The target is a bacterial ParE-like toxin domain protein from a type II toxin-antitoxin system: MYEIRFTGAAGKYLKKVKEKGLRKAFQSALEEISSDPYIGELKTGDLAGVYCYNVYYSQTNYELAYKIYEEDGQMAVVILAGTRENFYNELKRYMK

The starting design is a 63-residue minibinder: DKAIEARANDLLTDTFFTLLANFMKGIEEEEEEEEEEEAEHRYFSFNFKKTKNLLLRILRALQ

Here is the predicted structure of the unmutated complex.
């Protein structure tokens, strides 16, 4: 079981989510990641070490990008949340 | 049991997003400054399973 932490960027996006169904979809995804964060897709290249978990809701693909830490207890840090259109470019900014 | 689980899930969602919104209100100025840098070690933390289990325990005690 992993504790979930959120960066300011991830929190900023999630704060804007107001639709009840979408909120529940993100919550369900976060519970899945907390249970086993290795279910996400491990990225390579510029995004090496980052996991992405896809959340499909109401015909839109949303993504959660996070890193896994095993050192002092089990923790997953969600770096960014958003939709696919600008997600990759925005994520690269935080990885620089 | 099903009604209690559904209510716990609703409360969990409300709790998470309310606490997140409050946390974000306090750091919005700093986040604007940090968009040019890597994020500092200022994190919002939330334990979904612990909180859900607590909510379930409370709701069951009220029956």
């Amino acid at each position: 079981m992993y504790e979930i932490r959120f960066t300011g960027a991830a929190g900023k996006y999630l704060k804007k989510v107001k639709e009840k169904g979408l909120r529940k979809a993100f919550q369900s995804a976060l519970e899945e990641i907390s249970s086993d964060p290795y279910i996400g897709e491990l990225k390579t290249g510029d995004l090496a070490g980052v996991y992405c978990y896809n959340v499909y809701y109401s015909q839109t693909n949303y993504e959660l990008a996070y890193k896994i830490y095993e050192e002092d207890g089990q923790m997953a840090v969600v770096i960014l949340a958003g939709t696919r259109e600008n997600f990759y470019n925005e994520l690269k900014r935080y990885m620089k | 049991d099903k009604a209690i689980e559904a209510r716990a899930n609703d409360l969990l969602t409300d709790t998470f997003f309310t606490l997140l919104a409050n946390f974000m209100k306090g750091i919005e100025e700093e986040e604007e400054e940090e968009e040019e840098e890597e994020a500092e070690h200022r994190y919002f933390s939330f334990n979904f399973k612990k909180t859900k289990n607590l909510l379930l325990r409370i709701l069951r005690a009220l029956q």

The site has two adjoining parts. Target residues E3 to F6 form a strand that pairs with a binder strand. Beside it, the target's helices present glycines G8 and G11, hydrophobic L14 and L30, and polar residues including K12, K15, R23, Q27 and E31.

All structures and binding effects here are computed predictions, not experimental findings. Each design is compared with the parent sequence, the best design up to that point, and all edits are in the binder.

## Design 1: K25D

Following K25D, the complex shows essentially unchanged predicted binding. The lysine, in the binder's first helix, has no steady target contact, whereas aspartate forms a salt bridge with target K15. Meanwhile, binder Y43 loses contact with target V77. The new charge pair brings no net benefit, and the edit is dropped.

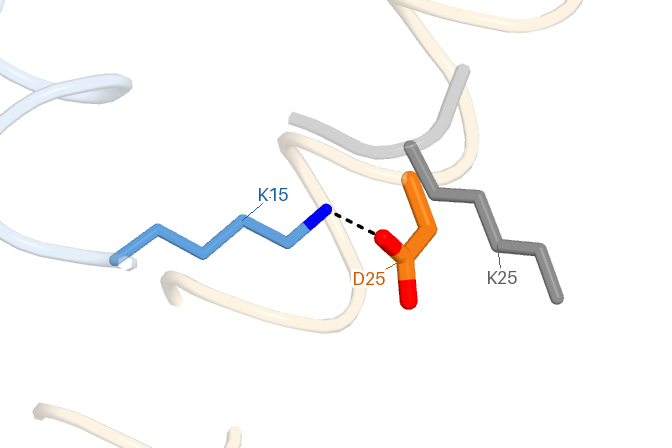
K25D beside target K15, with the old side chain gray, the new one orange and the target blue. In every panel, a dashed line is a polar contact in that particular model; only those that persist from model to model count as bonds in the text.

## Design 2: T13Y, F16A, F48K

The predicted outcome for T13Y, F16A and F48K is a large loss. In the parent sequence, T13 hydrogen-bonds to target Q27, F16 rests against target F6 and L30, and F48 lies among target I4, F6, Q27, L30 and E31. The variant cannot be placed reliably. Removing both rings from a largely hydrophobic patch is a plausible cause, although no edit is isolated.

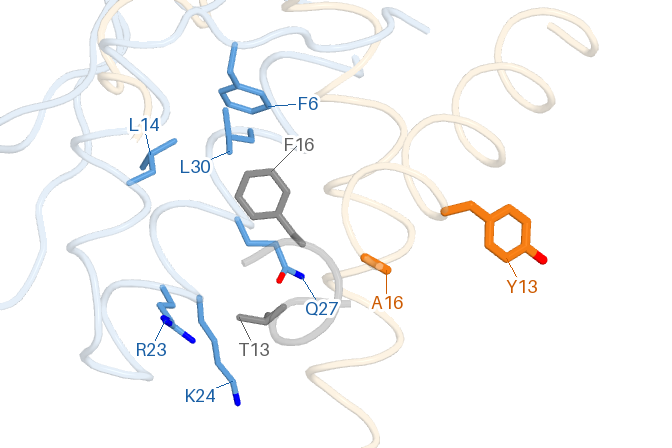
T13Y and F16A overlaid on the parent pose, with target F6, R23, Q27 and L30.

## Design 3: R42D

With R42D, modelled association is on par with the parent sequence. This loop arginine only grazes target F6, and aspartate finds no lasting partner, which may explain why reversing the charge matters so little. Binder Y43 loses contact with target V77. R42 stays.

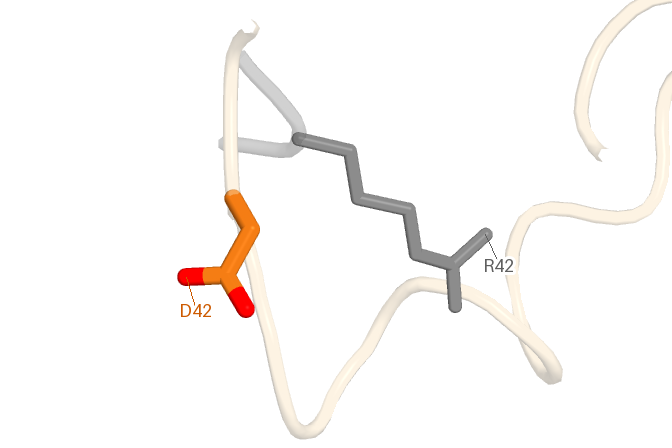
R42D, with no target residue near enough to draw.

## Design 4: F46E

Following F46E, predicted binding is severely impaired. F46 sits in the binder strand and shares a backbone hydrogen bond with target I4, while the variant has no dependable bound arrangement. Glutamate could make the same backbone bond, so that contact does not explain the loss. The ring may help hold the strand in shape.

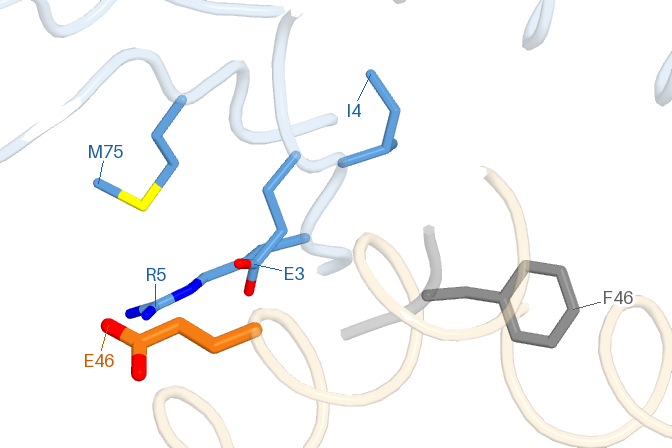
F46E overlaid on the parent pose, with target E3, I4, R5 and M75.

## Design 5: R42L

Against the parent sequence, the computed outcome for R42L is a wash. Leucine brushes target F6, as arginine does, and also skims target G8. Neither an acidic nor a hydrophobic replacement helps, suggesting that this position is peripheral. The edit is not kept.

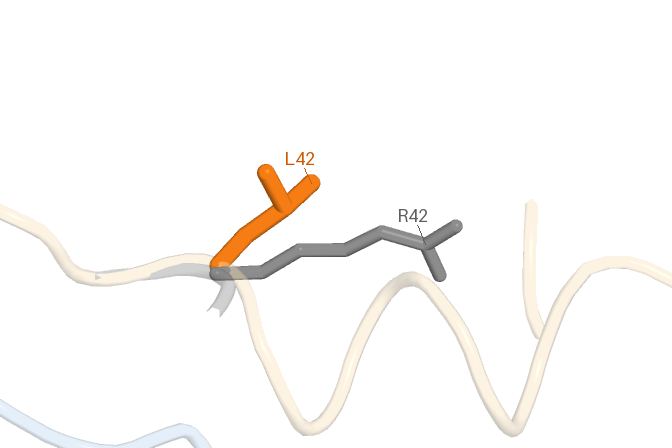
R42L, with no target residue within drawing distance.

## Design 6: L12F, F44V, F48V

For the binder carrying L12F, F44V and F48V, predicted association is strongly disfavored. Originally, L12 lies against target Q27, F44 meets target F6 through both backbone pairing and packing, and F48 covers the patch around target I4 and L30. No trustworthy pose emerges for the variant. Valine may be too short to replace the rings, but added bulk at position 12 could also contribute.

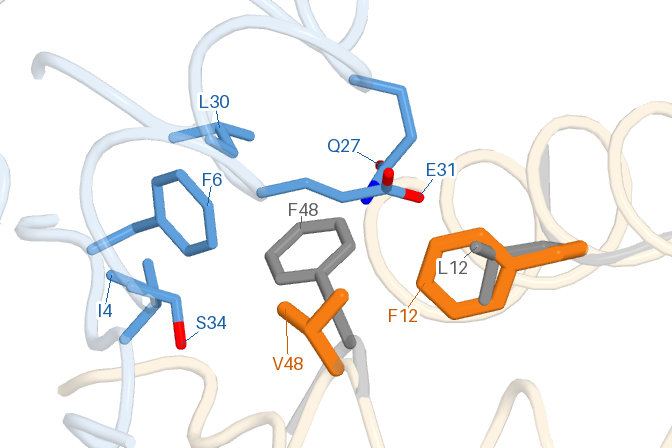
F48V and L12F near target I4, F6, Q27, L30 and E31.

## Design 7: M24A

Following M24A, the complex shows greatly improved predicted binding. In the binder's first helix, methionine contacts target G8, G11, K12 and K15, and alanine keeps all but G8. Binder L20 now also reaches target F6 and K15, and binder A21 meets target K15.

Glycines have no side chain, so a helix face containing them lets a partner approach closely. Methionine probably props the helices apart, whereas alanine lets its neighbors settle against the target. This design becomes the parent sequence.

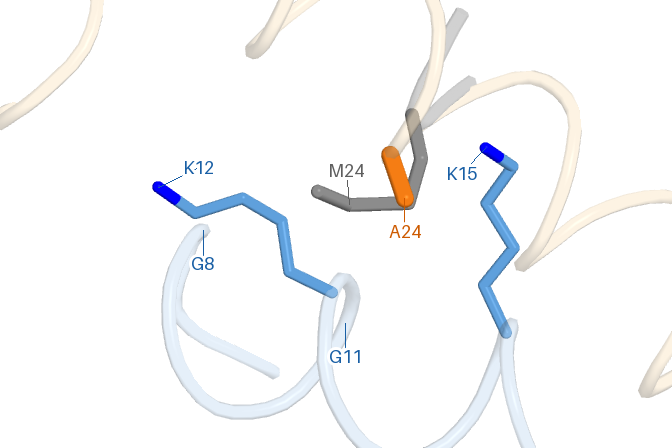
M24A facing target G8, G11, K12 and K15.

## Design 8: T13D, F17Y, F48N

The modelled outcome for T13D, F17Y and F48N is a large loss relative to the new parent sequence. Before editing, T13 hydrogen-bonds to target Q27, both T13 and F17 lean on target R23, and F48 contacts target I4, Q27, L30 and E31. The variant's placement is uncertain. Each edit adds polarity, which may make these surfaces costlier to bury, but their effects cannot be separated.

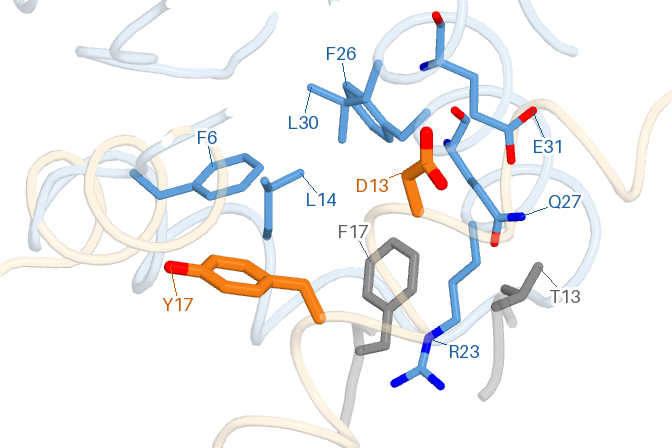
F17Y and T13D overlaid on the parent pose, with target L14, R23, F26 and Q27.

## Design 9: A21G

With A21G, predicted association roughly matches the parent sequence. Alanine's methyl group rests on target K15, while glycine hardly reaches it. That contact appears dispensable on its own, but removing it gains nothing, so A21 stays.

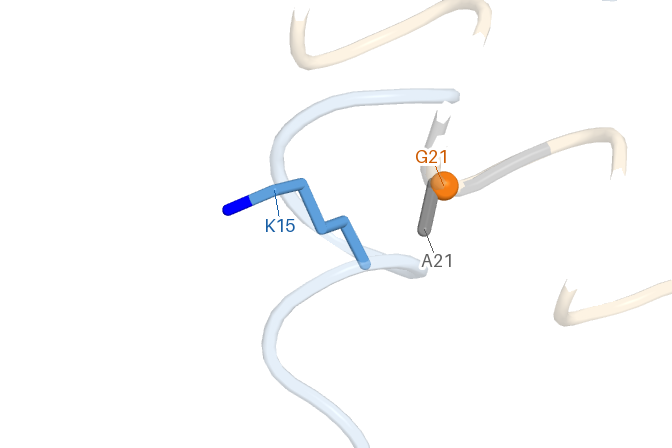
A21G beside target K15.

## Design 10: L20V, Y43L, K52R

Following L20V, Y43L and K52R, computed binding improves. In the first helix, L20 touches target F6, G11, L14 and K15, whereas the smaller valine retains only L14. Loop residue 43 keeps target R5 and T7 but gives up V77. In the third helix, arginine preserves lysine's salt bridge with target E31.

Elsewhere, binder N9 gains a hydrogen bond to target Q27, and binder F16 and F17 both gain contact with target L14. The first helix may therefore seat better, though no single edit can be credited. All three enter the parent sequence.

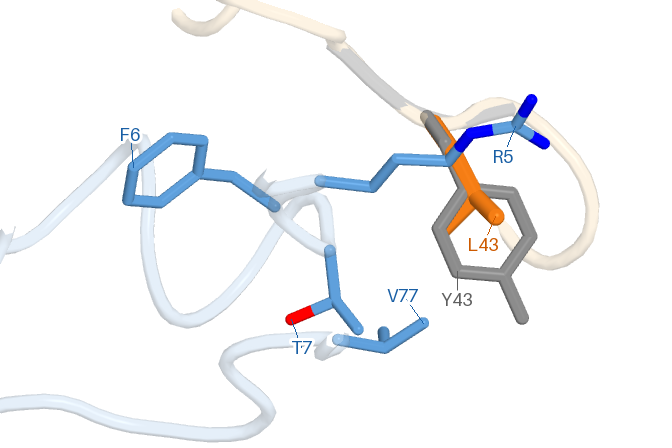
Y43L near target R5, F6, T7 and V77.

## Design 11: E30L

Compared with the parent sequence, the predicted outcome for E30L is a gain. Neither glutamate nor leucine at this first-helix position touches the target steadily, so the contacts offer no explanation. Leucine might stabilize the helix or ease repulsion in this glutamate-rich stretch of the binder. The edit is carried forward.

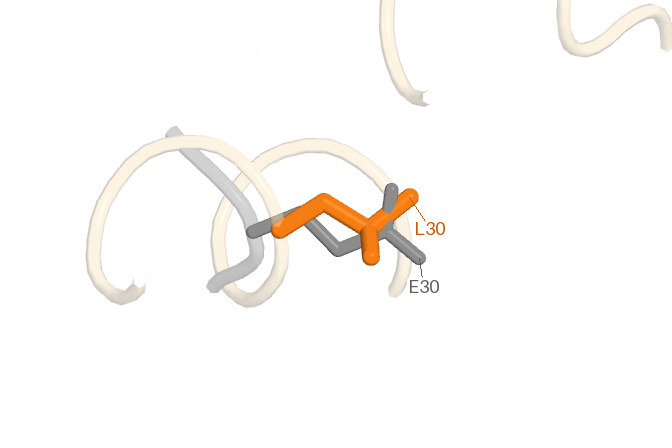
E30L, with no target residue close enough to show.

## Design 12: N47Q

For the binder carrying N47Q, expected association is level with the parent sequence. Neither amide engages the target consistently from this loop position. Binder F48 regains contact with target F6, without evident benefit, and N47 is retained.

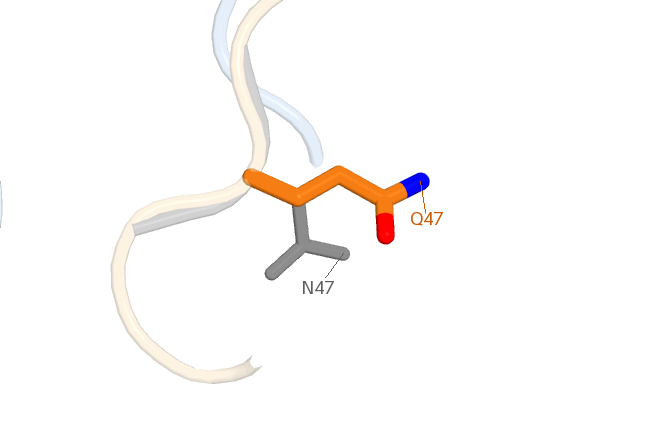
N47Q, with no target residue in drawing range.

## Design 13: S45Q

Following S45Q, predicted binding is about the same. This strand serine hydrogen-bonds to target E3 and R5. Glutamine does likewise and also lays its longer side chain against target R5. The small polar residue seems sufficient, and it stays.

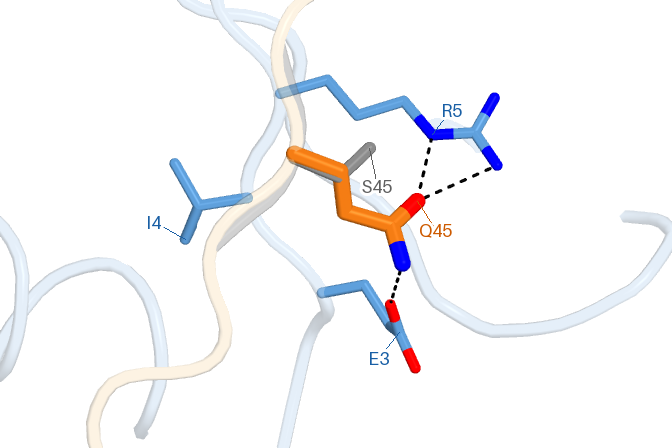
S45Q across from target E3, I4 and R5.

## Design 14: N9E

The computed outcome for N9E is neither a gain nor a loss. This first-helix position loses its hydrogen bond to target Q27 and brings a negative charge near target E31. Binder F48 also loses target I4, while binder D10 gains a salt bridge with target K20. These changes may offset one another, and the edit is set aside.

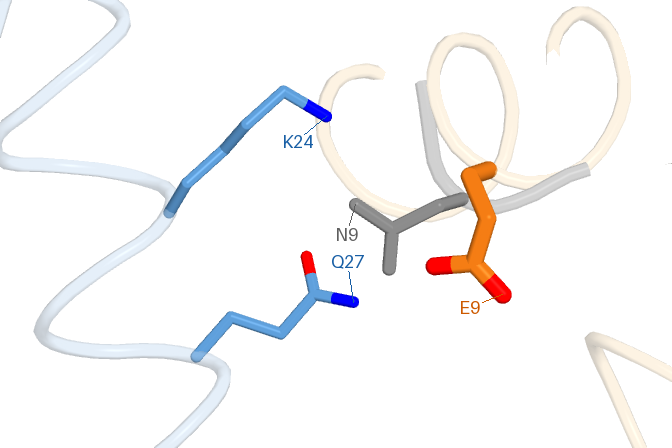
N9E near target K24 and Q27.

## Design 15: S45K

With S45K, modelled association is comparable to the parent sequence. Lysine trades serine's hydrogen bonds to target E3 and R5 for packing against them, placing its positive charge near that of R5. Together with S45Q, this suggests a tolerant position whose side-chain hydrogen bonds are optional. S45 remains.

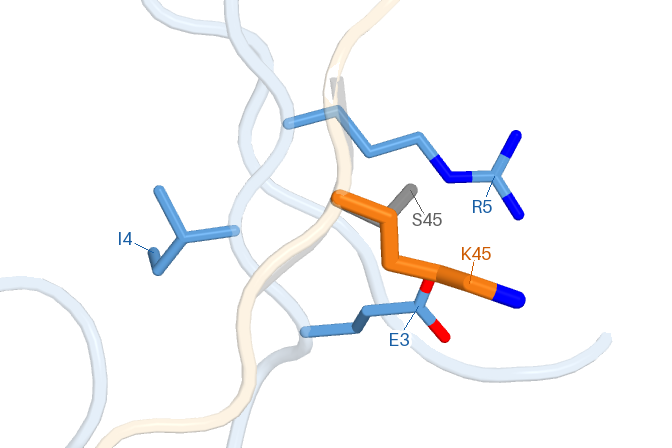
S45K across from target E3, I4 and R5.

## Design 16: I27A

Following I27A, the complex shows impaired predicted binding. From the first helix, isoleucine covers target G8, which alanine scarcely reaches. Unlike position 24, this position seems to need a longer side chain to span the gap, so I27 is kept.

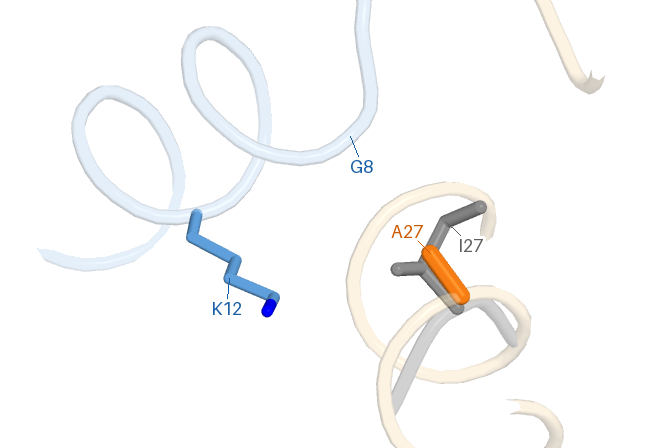
I27A near target G8 and K12.

## Design 17: F23Q

The predicted outcome for F23Q is a large loss. This first-helix ring lies over target T7, G8 and G11, whereas glutamine holds no steady contact. Binder F16, A21 and A24 also lose target L14, K15 and G11, respectively. New contacts, including a backbone hydrogen bond from binder E40 to target G8, do not compensate. A flat ring probably covers the glycine-rich surface better than a flexible polar chain, and F23 stays.

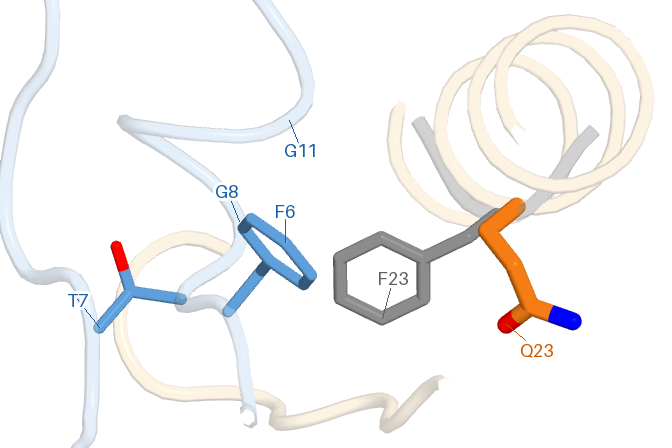
F23Q beside target F6, T7, G8 and G11.

## Design 18: A24I, L43Y, K50E

For the binder carrying A24I, L43Y and K50E, predicted association is disfavored relative to the parent sequence. Isoleucine keeps alanine's contacts with target G11, K12 and K15, tyrosine recovers target V77, and position 50 has no steady partner in either form. Binder V20 gains target G11 and K15, but binder A21 loses target K15 and binder I27 loses target G8. Renewed crowding at position 24 would agree with M24A, although the other edits may contribute. None is kept.

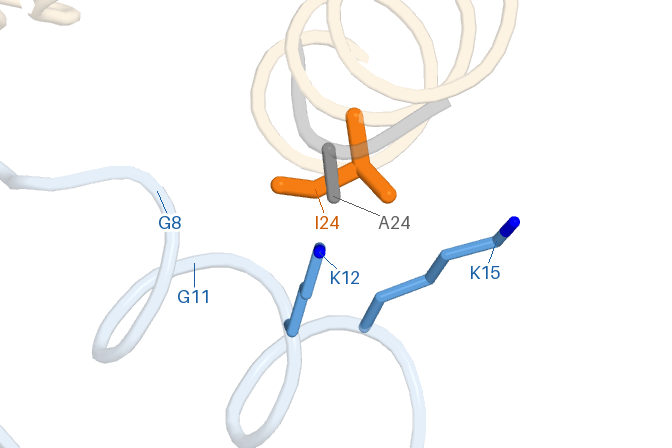
A24I facing target G8, G11, K12 and K15.

## The resulting binder

The best design overall is design 11, which carries L20V, M24A, E30L, Y43L and K52R: DKAIEARANDLLTDTFFTLVANFAKGIEELEEEEEEEEAEHRLFSFNFKKTRNLLLRILRALQ

Its interface is modelled with confidence, and it is predicted to bind far better than the starting design.

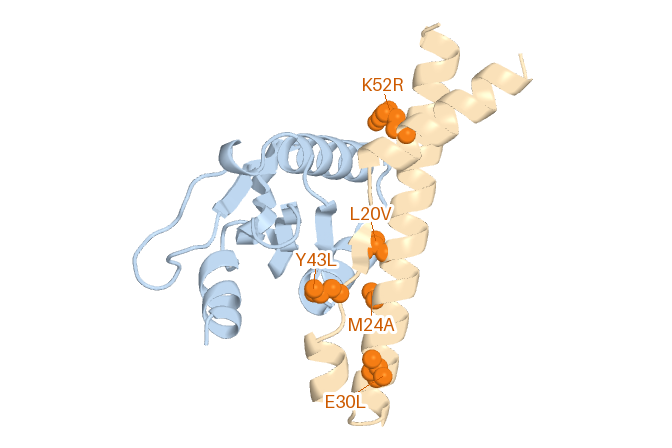
The final complex, with the target pale blue, the binder pale orange and side chains that differ from the start as orange spheres.

The predictions favor a binder helix fitted closely to the surface around target G8 and G11, with an aromatic ring at binder position 23, a small side chain at 24 and a larger hydrophobic one at 27. Alongside it, binder F44 and F46 pair with the target strand, while F16, F17, V20 and F48 cover the hydrophobic surface formed by target I4, F6, L14 and L30. Among these latter residues, only F46 is tested alone. Binder T13 hydrogen-bonds to target Q27, and binder D10, E28, E31 and R52 form salt bridges with target K24, K15, K12 and E31, respectively.

The predictions disfavor bulk at binder position 24, trimming position 27 to alanine, and replacing the interface phenylalanines with small or polar residues. They offer little reward for the added salt bridge at position 25 or for the substitutions tried at 9, 21, 42, 45 and 47. Above all, they favor nonpolar side chains sized to the space the target leaves.